Interviewer: The target is the DUF1064 domain-containing protein from Lidleunavirus.

Target sequence: MWNYGKKTEYNNCKFDSLKELTFYQRFCEEYDNPESKFVVKVHPSYDIIDKFEIAPGLIFRSAKFTPDIVITDYQGNLLHVYDVKNSFTAYGVDAAAKLRFKLFTKRYGIPVECVVVKKNSFKVKVFGTTKKTEIHEFTNFKYDWKEAL

Starting minibinder: MELTPEERAALERQLEKSAARFARLHPGLTREESVALLGVRAKRYFVQRGSPFKDVSLEQIRAILRRIFGV

Here is the predicted structure of the unmutated complex.
Amino acid sequence: MWNYGKKTEYNNCKFDSLKELTFYQRFCEEYDNPESKFVVKVHPSYDIIDKFEIAPGLIFRSAKFTPDIVITDYQGNLLHVYDVKNSFTAYGVDAAAKLRFKLFTKRYGIPVECVVVKKNSFKVKVFGTTKKTEIHEFTNFKYDWKEAL
Amino acid sequence: MELTPEERAALERQLEKSAARFARLHPGLTREESVALLGVRAKRYFVQRGSPFKDVSLEQIRAILRRIFGV
Repeated sequence: MWNYGKKTEYNNCKFDSLKELTFYQRFCEEYDNPESKFVVKVHPSYDIIDKFEIAPGLIFRSAKFTPDIVITDYQGNLLHVYDVKNSFTAYGVDAAAKLRFKLFTKRYGIPVECVVVKKNSFKVKVFGTTKKTEIHEFTNFKYDWKEAL
Repeated sequence: MELTPEERAALERQLEKSAARFARLHPGLTREESVALLGVRAKRYFVQRGSPFKDVSLEQIRAILRRIFGV
């Protein structure tokens, strides 16, 4: 039995996996305070398809995407949108996830950065670009998200 | 919101640490600007995290910060 689906409460936030909590603790928590220039959001929800009507009274529900961690400035500008994964394989990042990432990116103008956590760093991959996909490695989130493409 | 003496002391200690760090990170701000800005940011943080201090008013936070910053 794997521990990946077990929720963990920390700093009044619920984390969906140990890997997600590890990413927060190692790389985000230092900046999750009123003094830093960053706002750290855990599990913020974003509409990616608005509800819509196809005939009178026939309404389809909205679709949402909830990244694991989002970094913004105090003006609300998105700086990083992180989704923590066990791996970059098709088992770690499925087609439904990639579709939600694409819908999010089209609407909000910033990619979803899939993260695999390492001991002293984290790896980032962005899916769905026309360019050759590459894995980048960082020790903090102060880089511009374009560097992860 | 009513705080116990222990909760009040904890809030004041937390704001003291925040003020010291904020002053180091924002040396170009006046003390009045620091009280105003850190007050808003601390209030946002308390609410966002569901802190025990989430219901402490902005005015109460700023009153504590004014004492700390000497304004």

Designer: All structures and outcomes here are computed predictions, not experimental measurements.

Interviewer: The first round changes the binder's histidine 26 to glycine, arginine 41 to alanine and tyrosine 45 to tryptophan. What happens?

Designer: It underperforms the start badly in silico, with no reliable placement on the target. The original side chains hydrogen-bond to the target's backbone at Glu35, Ser36 and Asp32, respectively. Any of the edits could be responsible.

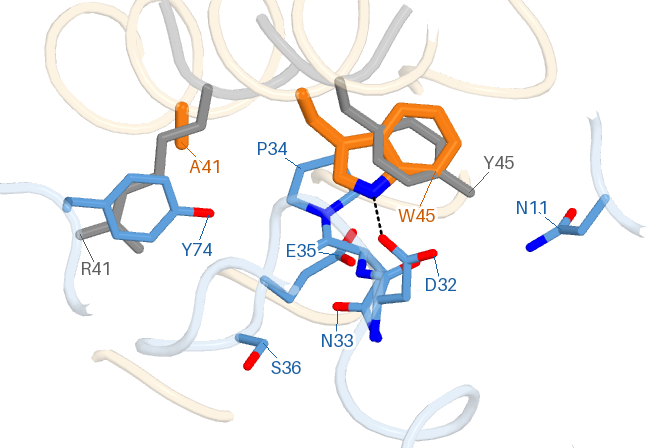
Tyrosine 45 to tryptophan and arginine 41 to alanine near target Asp32, Pro34 and Tyr74, with old side chains gray, new ones orange and target residues blue. These views use one predicted model apiece and draw its polar contacts as dashes; a bond that most other predictions lack is treated as absent in the text.

Interviewer: And serine 18 to aspartate, in the first helix?

Designer: That is superior by the score and becomes the best design so far. Ser18 hydrogen-bonds to target Glu35, whereas Asp18 rests against target Pro34 in a shifted pose. Glu35 trades its salt bridge with binder Arg21 for one with binder Arg41. Repulsion between the acids may drive this rearrangement.

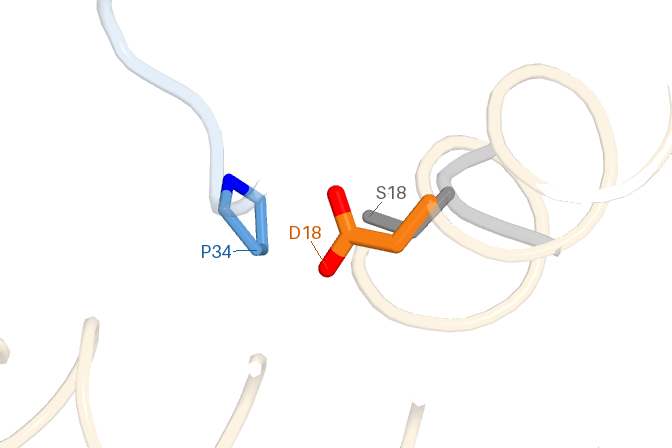
Serine 18 to aspartate beside target Pro34, with the old binder overlaid on the new pose.

Interviewer: With Asp18 kept, what about phenylalanine 53 to glutamine?

Designer: By the model, it is less likely to bind. In a binder loop, Phe53 lies against target Asn12, which glutamine only grazes. The ring probably offers a broader packing surface.

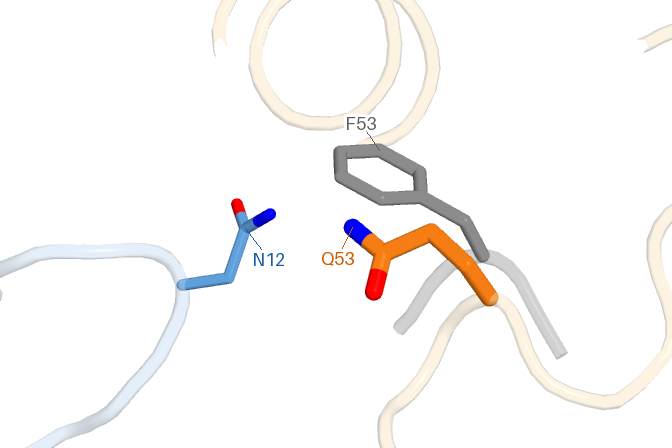
Phenylalanine 53 to glutamine near target Asn12.

Interviewer: Leucine 25 to glutamate?

Designer: Far inferior by the score, with no dependable pose. Leu25, in the first helix, leans on target Glu35, so the edit plausibly puts like charges together.

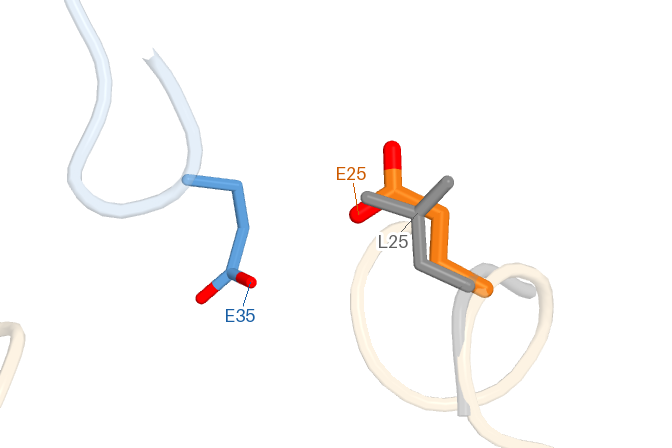
Leucine 25 to glutamate near target Glu35, overlaid on the earlier pose.

Interviewer: How does arginine 49 to lysine fare?

Designer: The model rates it much less likely to bind and cannot place it confidently. Arg49, in the second helix, forms a salt bridge with target Asp32. Lysine keeps the charge, so charge alone seems insufficient in this setting.

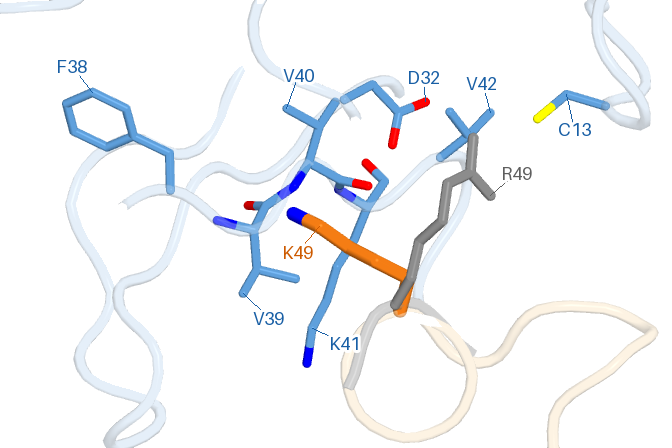
Arginine 49 to lysine near target Asp32 and Val40, overlaid on the earlier pose.

Interviewer: Now aspartate 18 to asparagine, arginine 21 to lysine and tyrosine 45 to glutamate, together?

Designer: They underperform heavily in silico, leaving the pose uncertain. Before the edits, Asp18 touches target Pro34, Arg21 touches target Asn33 and Glu35, and Tyr45 hydrogen-bonds to target Asp32. An acid facing Asp32 is a suspect, but it isn't tested alone.

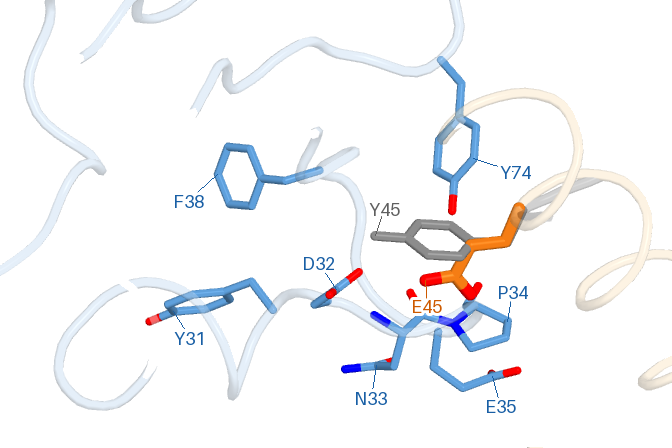
Tyrosine 45 to glutamate near target Asp32 and Pro34, overlaid on the earlier pose.

Interviewer: What of glutamine 48 to histidine?

Designer: This one outperforms the best design so far in silico and replaces it. Both residues sit against target Val39 and Tyr74, where a flat ring may fit more snugly. Nearby, binder Tyr45 gives up contacts with those residues and Val40, but gains a hydrogen bond to the target's backbone at Asp32.

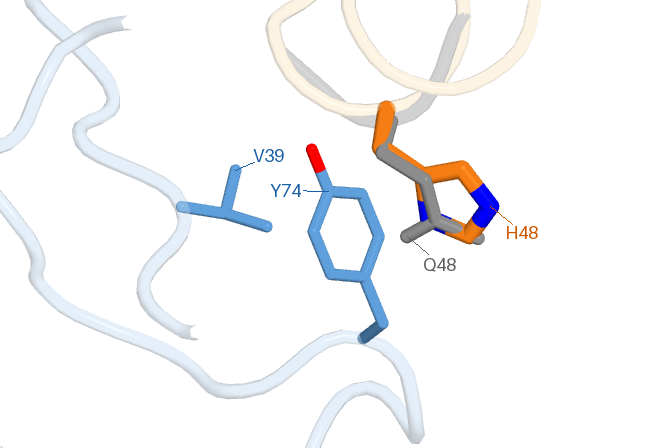
Glutamine 48 to histidine against target Val39 and Tyr74.

Interviewer: Keeping Asp18 and His48, what does leucine 58 to aspartate do?

Designer: The score is about level, so the edit is left behind. Neither side chain makes lasting contact with the target from this spot on the third helix.

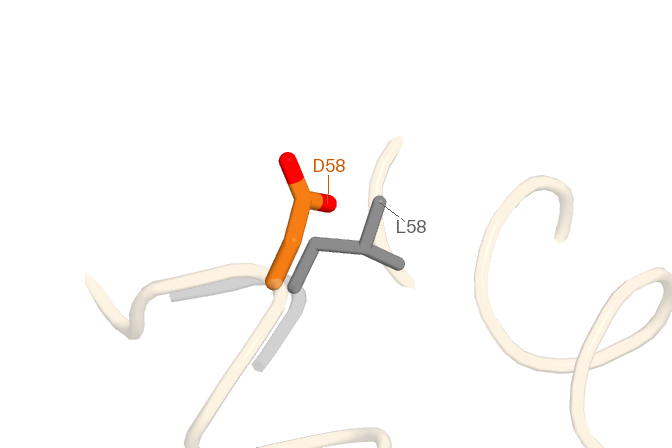
Leucine 58 to aspartate, with no target residue close enough to draw.

Interviewer: Glutamine 14 to leucine?

Designer: Binding becomes far less likely, by the model, and no trustworthy pose emerges. Gln14, in the first helix, hydrogen-bonds to target Asn12, which leucine's hydrocarbon side chain cannot do.

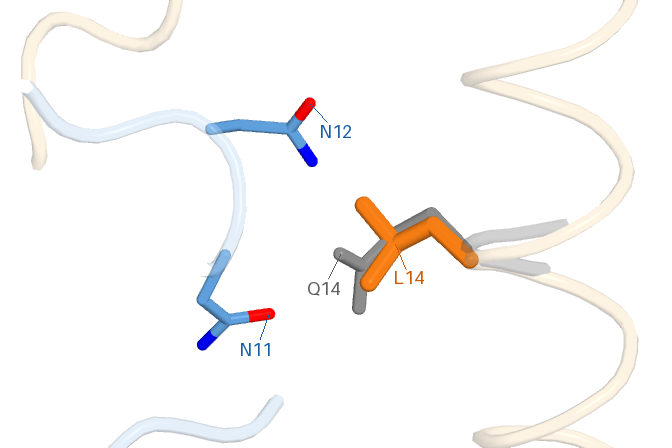
Glutamine 14 to leucine near target Asn11 and Asn12, overlaid on the earlier pose.

Interviewer: Suppose we combine glutamine 14 to histidine, arginine 41 to asparagine and tyrosine 45 to leucine.

Designer: The result is greatly inferior by the score and has no convincing placement. The edits disturb Gln14's bond to target Asn12, Arg41's salt bridge to target Glu35 and Tyr45's bonds to target Asp32. Their effects can't be separated.

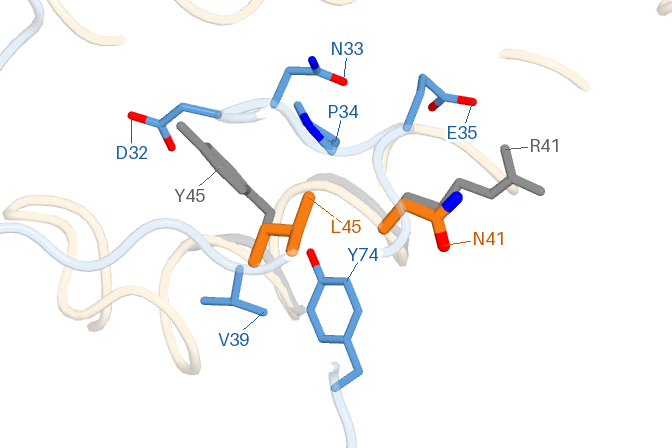
Tyrosine 45 to leucine and arginine 41 to asparagine near target Asp32 and Glu35, overlaid on the earlier pose.

Interviewer: And alanine 10 to arginine, lysine 17 to asparagine and phenylalanine 53 to leucine?

Designer: It roughly ties in silico and isn't kept. Where Ala10 only brushes target Asn12, Arg10 forms a salt bridge with target Glu9. Meanwhile, Lys17's hydrogen bond to target Asn11 and Phe53's contact with Asn12 disappear. The gain may offset the losses.

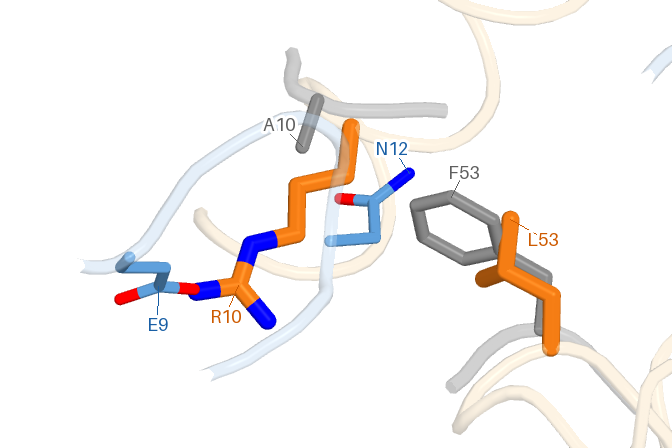
Alanine 10 to arginine and phenylalanine 53 to leucine near target Glu9 and Asn12.

Interviewer: What about leucine 25 to glutamine, alanine 42 to proline and arginine 49 to lysine?

Designer: By the model, that is far less likely to bind, and its position is unresolved. Leu25 and Arg49 contact target Glu35 and Asp32, respectively, while Ala42 just reaches target Pro34. Proline could distort the second helix, though Lys49 has already fared poorly alone.

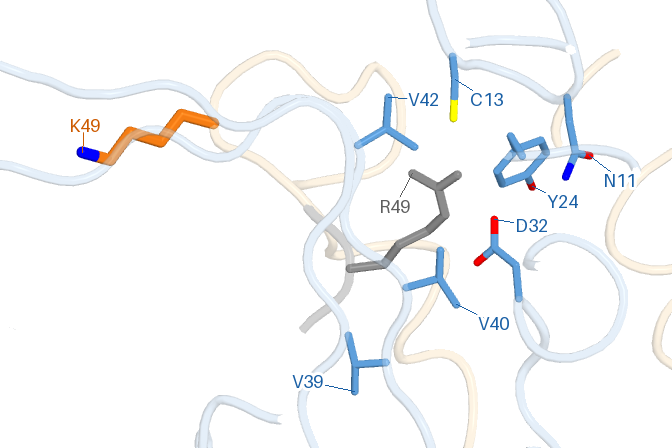
Arginine 49 to lysine near target Asp32 and Val40, overlaid on the earlier pose.

Interviewer: Leucine 37 to glutamate, tyrosine 45 to histidine and arginine 49 to lysine?

Designer: Superior by the score, so all three are carried forward. Binder position 37 has no stable target contact either way. Like tyrosine, His45 hydrogen-bonds to target Asp32 and lies against Asn33 and Pro34, but its backbone partner moves from Asp32 to Asn33. Lys49 retains the salt bridge to Asp32. Perhaps lysine works beside the smaller ring, but no single edit can take the credit.

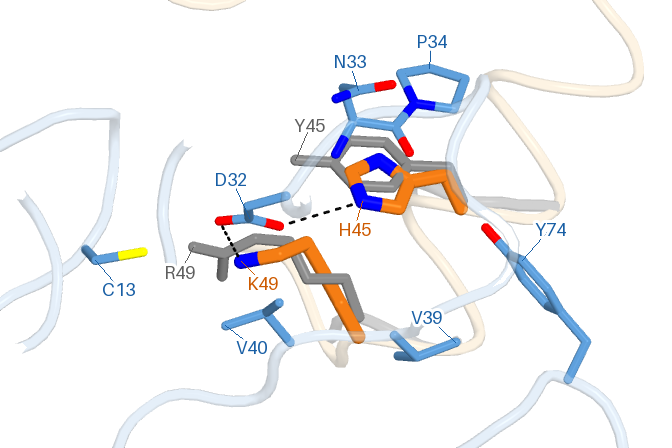
Tyrosine 45 to histidine and arginine 49 to lysine near target Asp32, Asn33 and Pro34.

Interviewer: From there, arginine 41 to lysine?

Designer: The model finds it about equally likely to bind, and Arg41 stays. Lysine preserves both the packing and the salt bridge with target Glu35, suggesting either positive side chain serves.

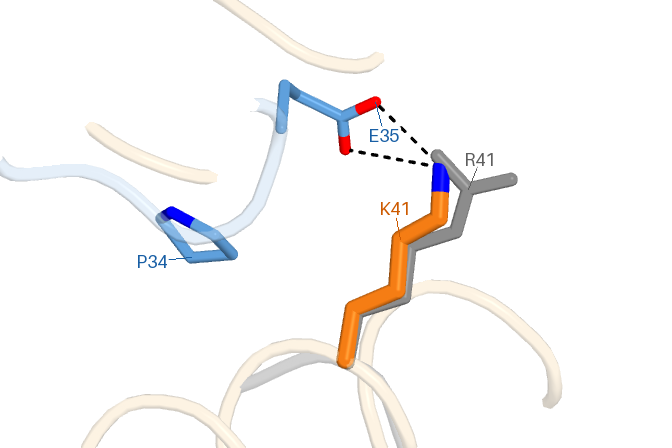
Arginine 41 to lysine near target Pro34 and Glu35.

Interviewer: Alanine 10 to serine?

Designer: Performance in silico is essentially unchanged, so Ala10 remains. Both small side chains only skim target Asn12.

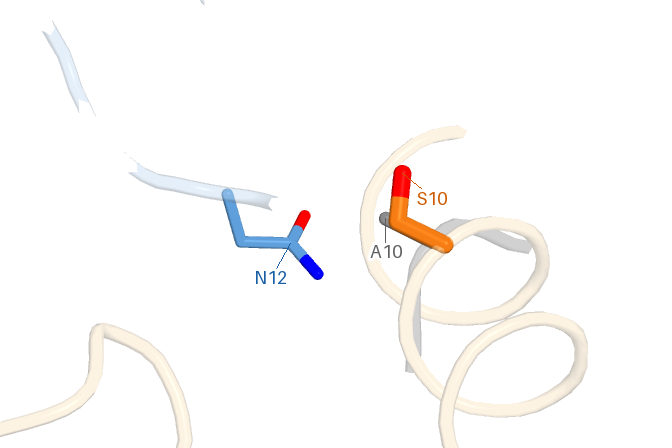
Alanine 10 to serine near target Asn12.

Interviewer: And lysine 49 to glycine?

Designer: It is inferior by the score and is dropped. The salt bridge to target Asp32 vanishes, leaving faint contact with the target's strand from Val39 to Lys41. Binder Gln14 also loses its bond to target Asn12. Both losses probably matter.

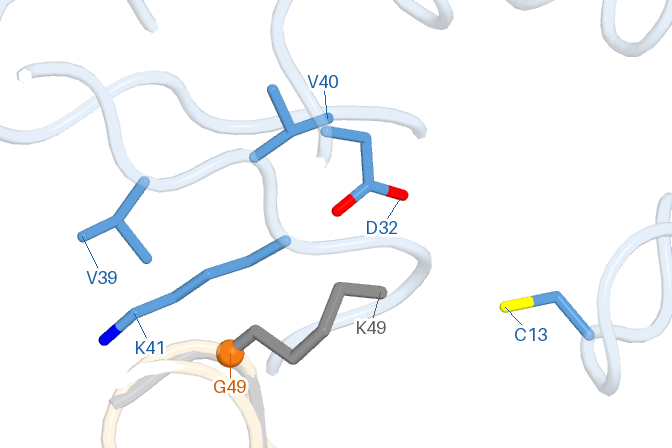
Lysine 49 to glycine near target Asp32, Val39, Val40 and Lys41.

Interviewer: Which design is best overall?

Designer: The one carrying Asp18, Glu37, His45, His48 and Lys49. It far outperforms the start in silico, with a confidently predicted interface.

Its sequence: MELTPEERAALERQLEKDAARFARLHPGLTREESVAELGVRAKRHFVHKGSPFKDVSLEQIRAILRRIFGV

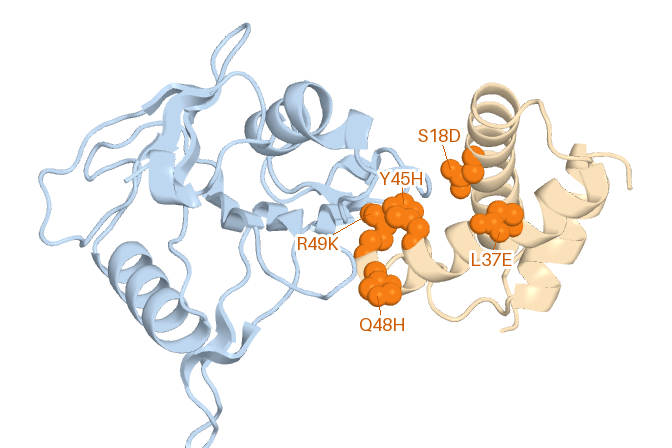
The final complex, with the target pale blue, the binder pale orange and side chains that differ from the start as orange spheres.

Interviewer: So what does this target want from a binder?

Designer: The predictions favor gripping the target's loop from Asp32 to Glu35 with positive side chains: arginine or lysine at binder position 41 for Glu35, and at 49 for Asp32, though lysine there succeeds only alongside His45 and Glu37. They also favor a hydrogen-bonding ring at 45, aspartate at 18 beside target Pro34, and leucine at 25 against Glu35.

Around that loop, they prefer histidine at 48 against target Val39 and Tyr74, with glutamine at 14 and phenylalanine at 53 meeting target Asn12. Binder positions 10 and 58 look tolerant. The predictions argue against an acid at 25, leucine in place of the hydrogen bond at 14, glutamine at 53, and removing the charged side chain at 49.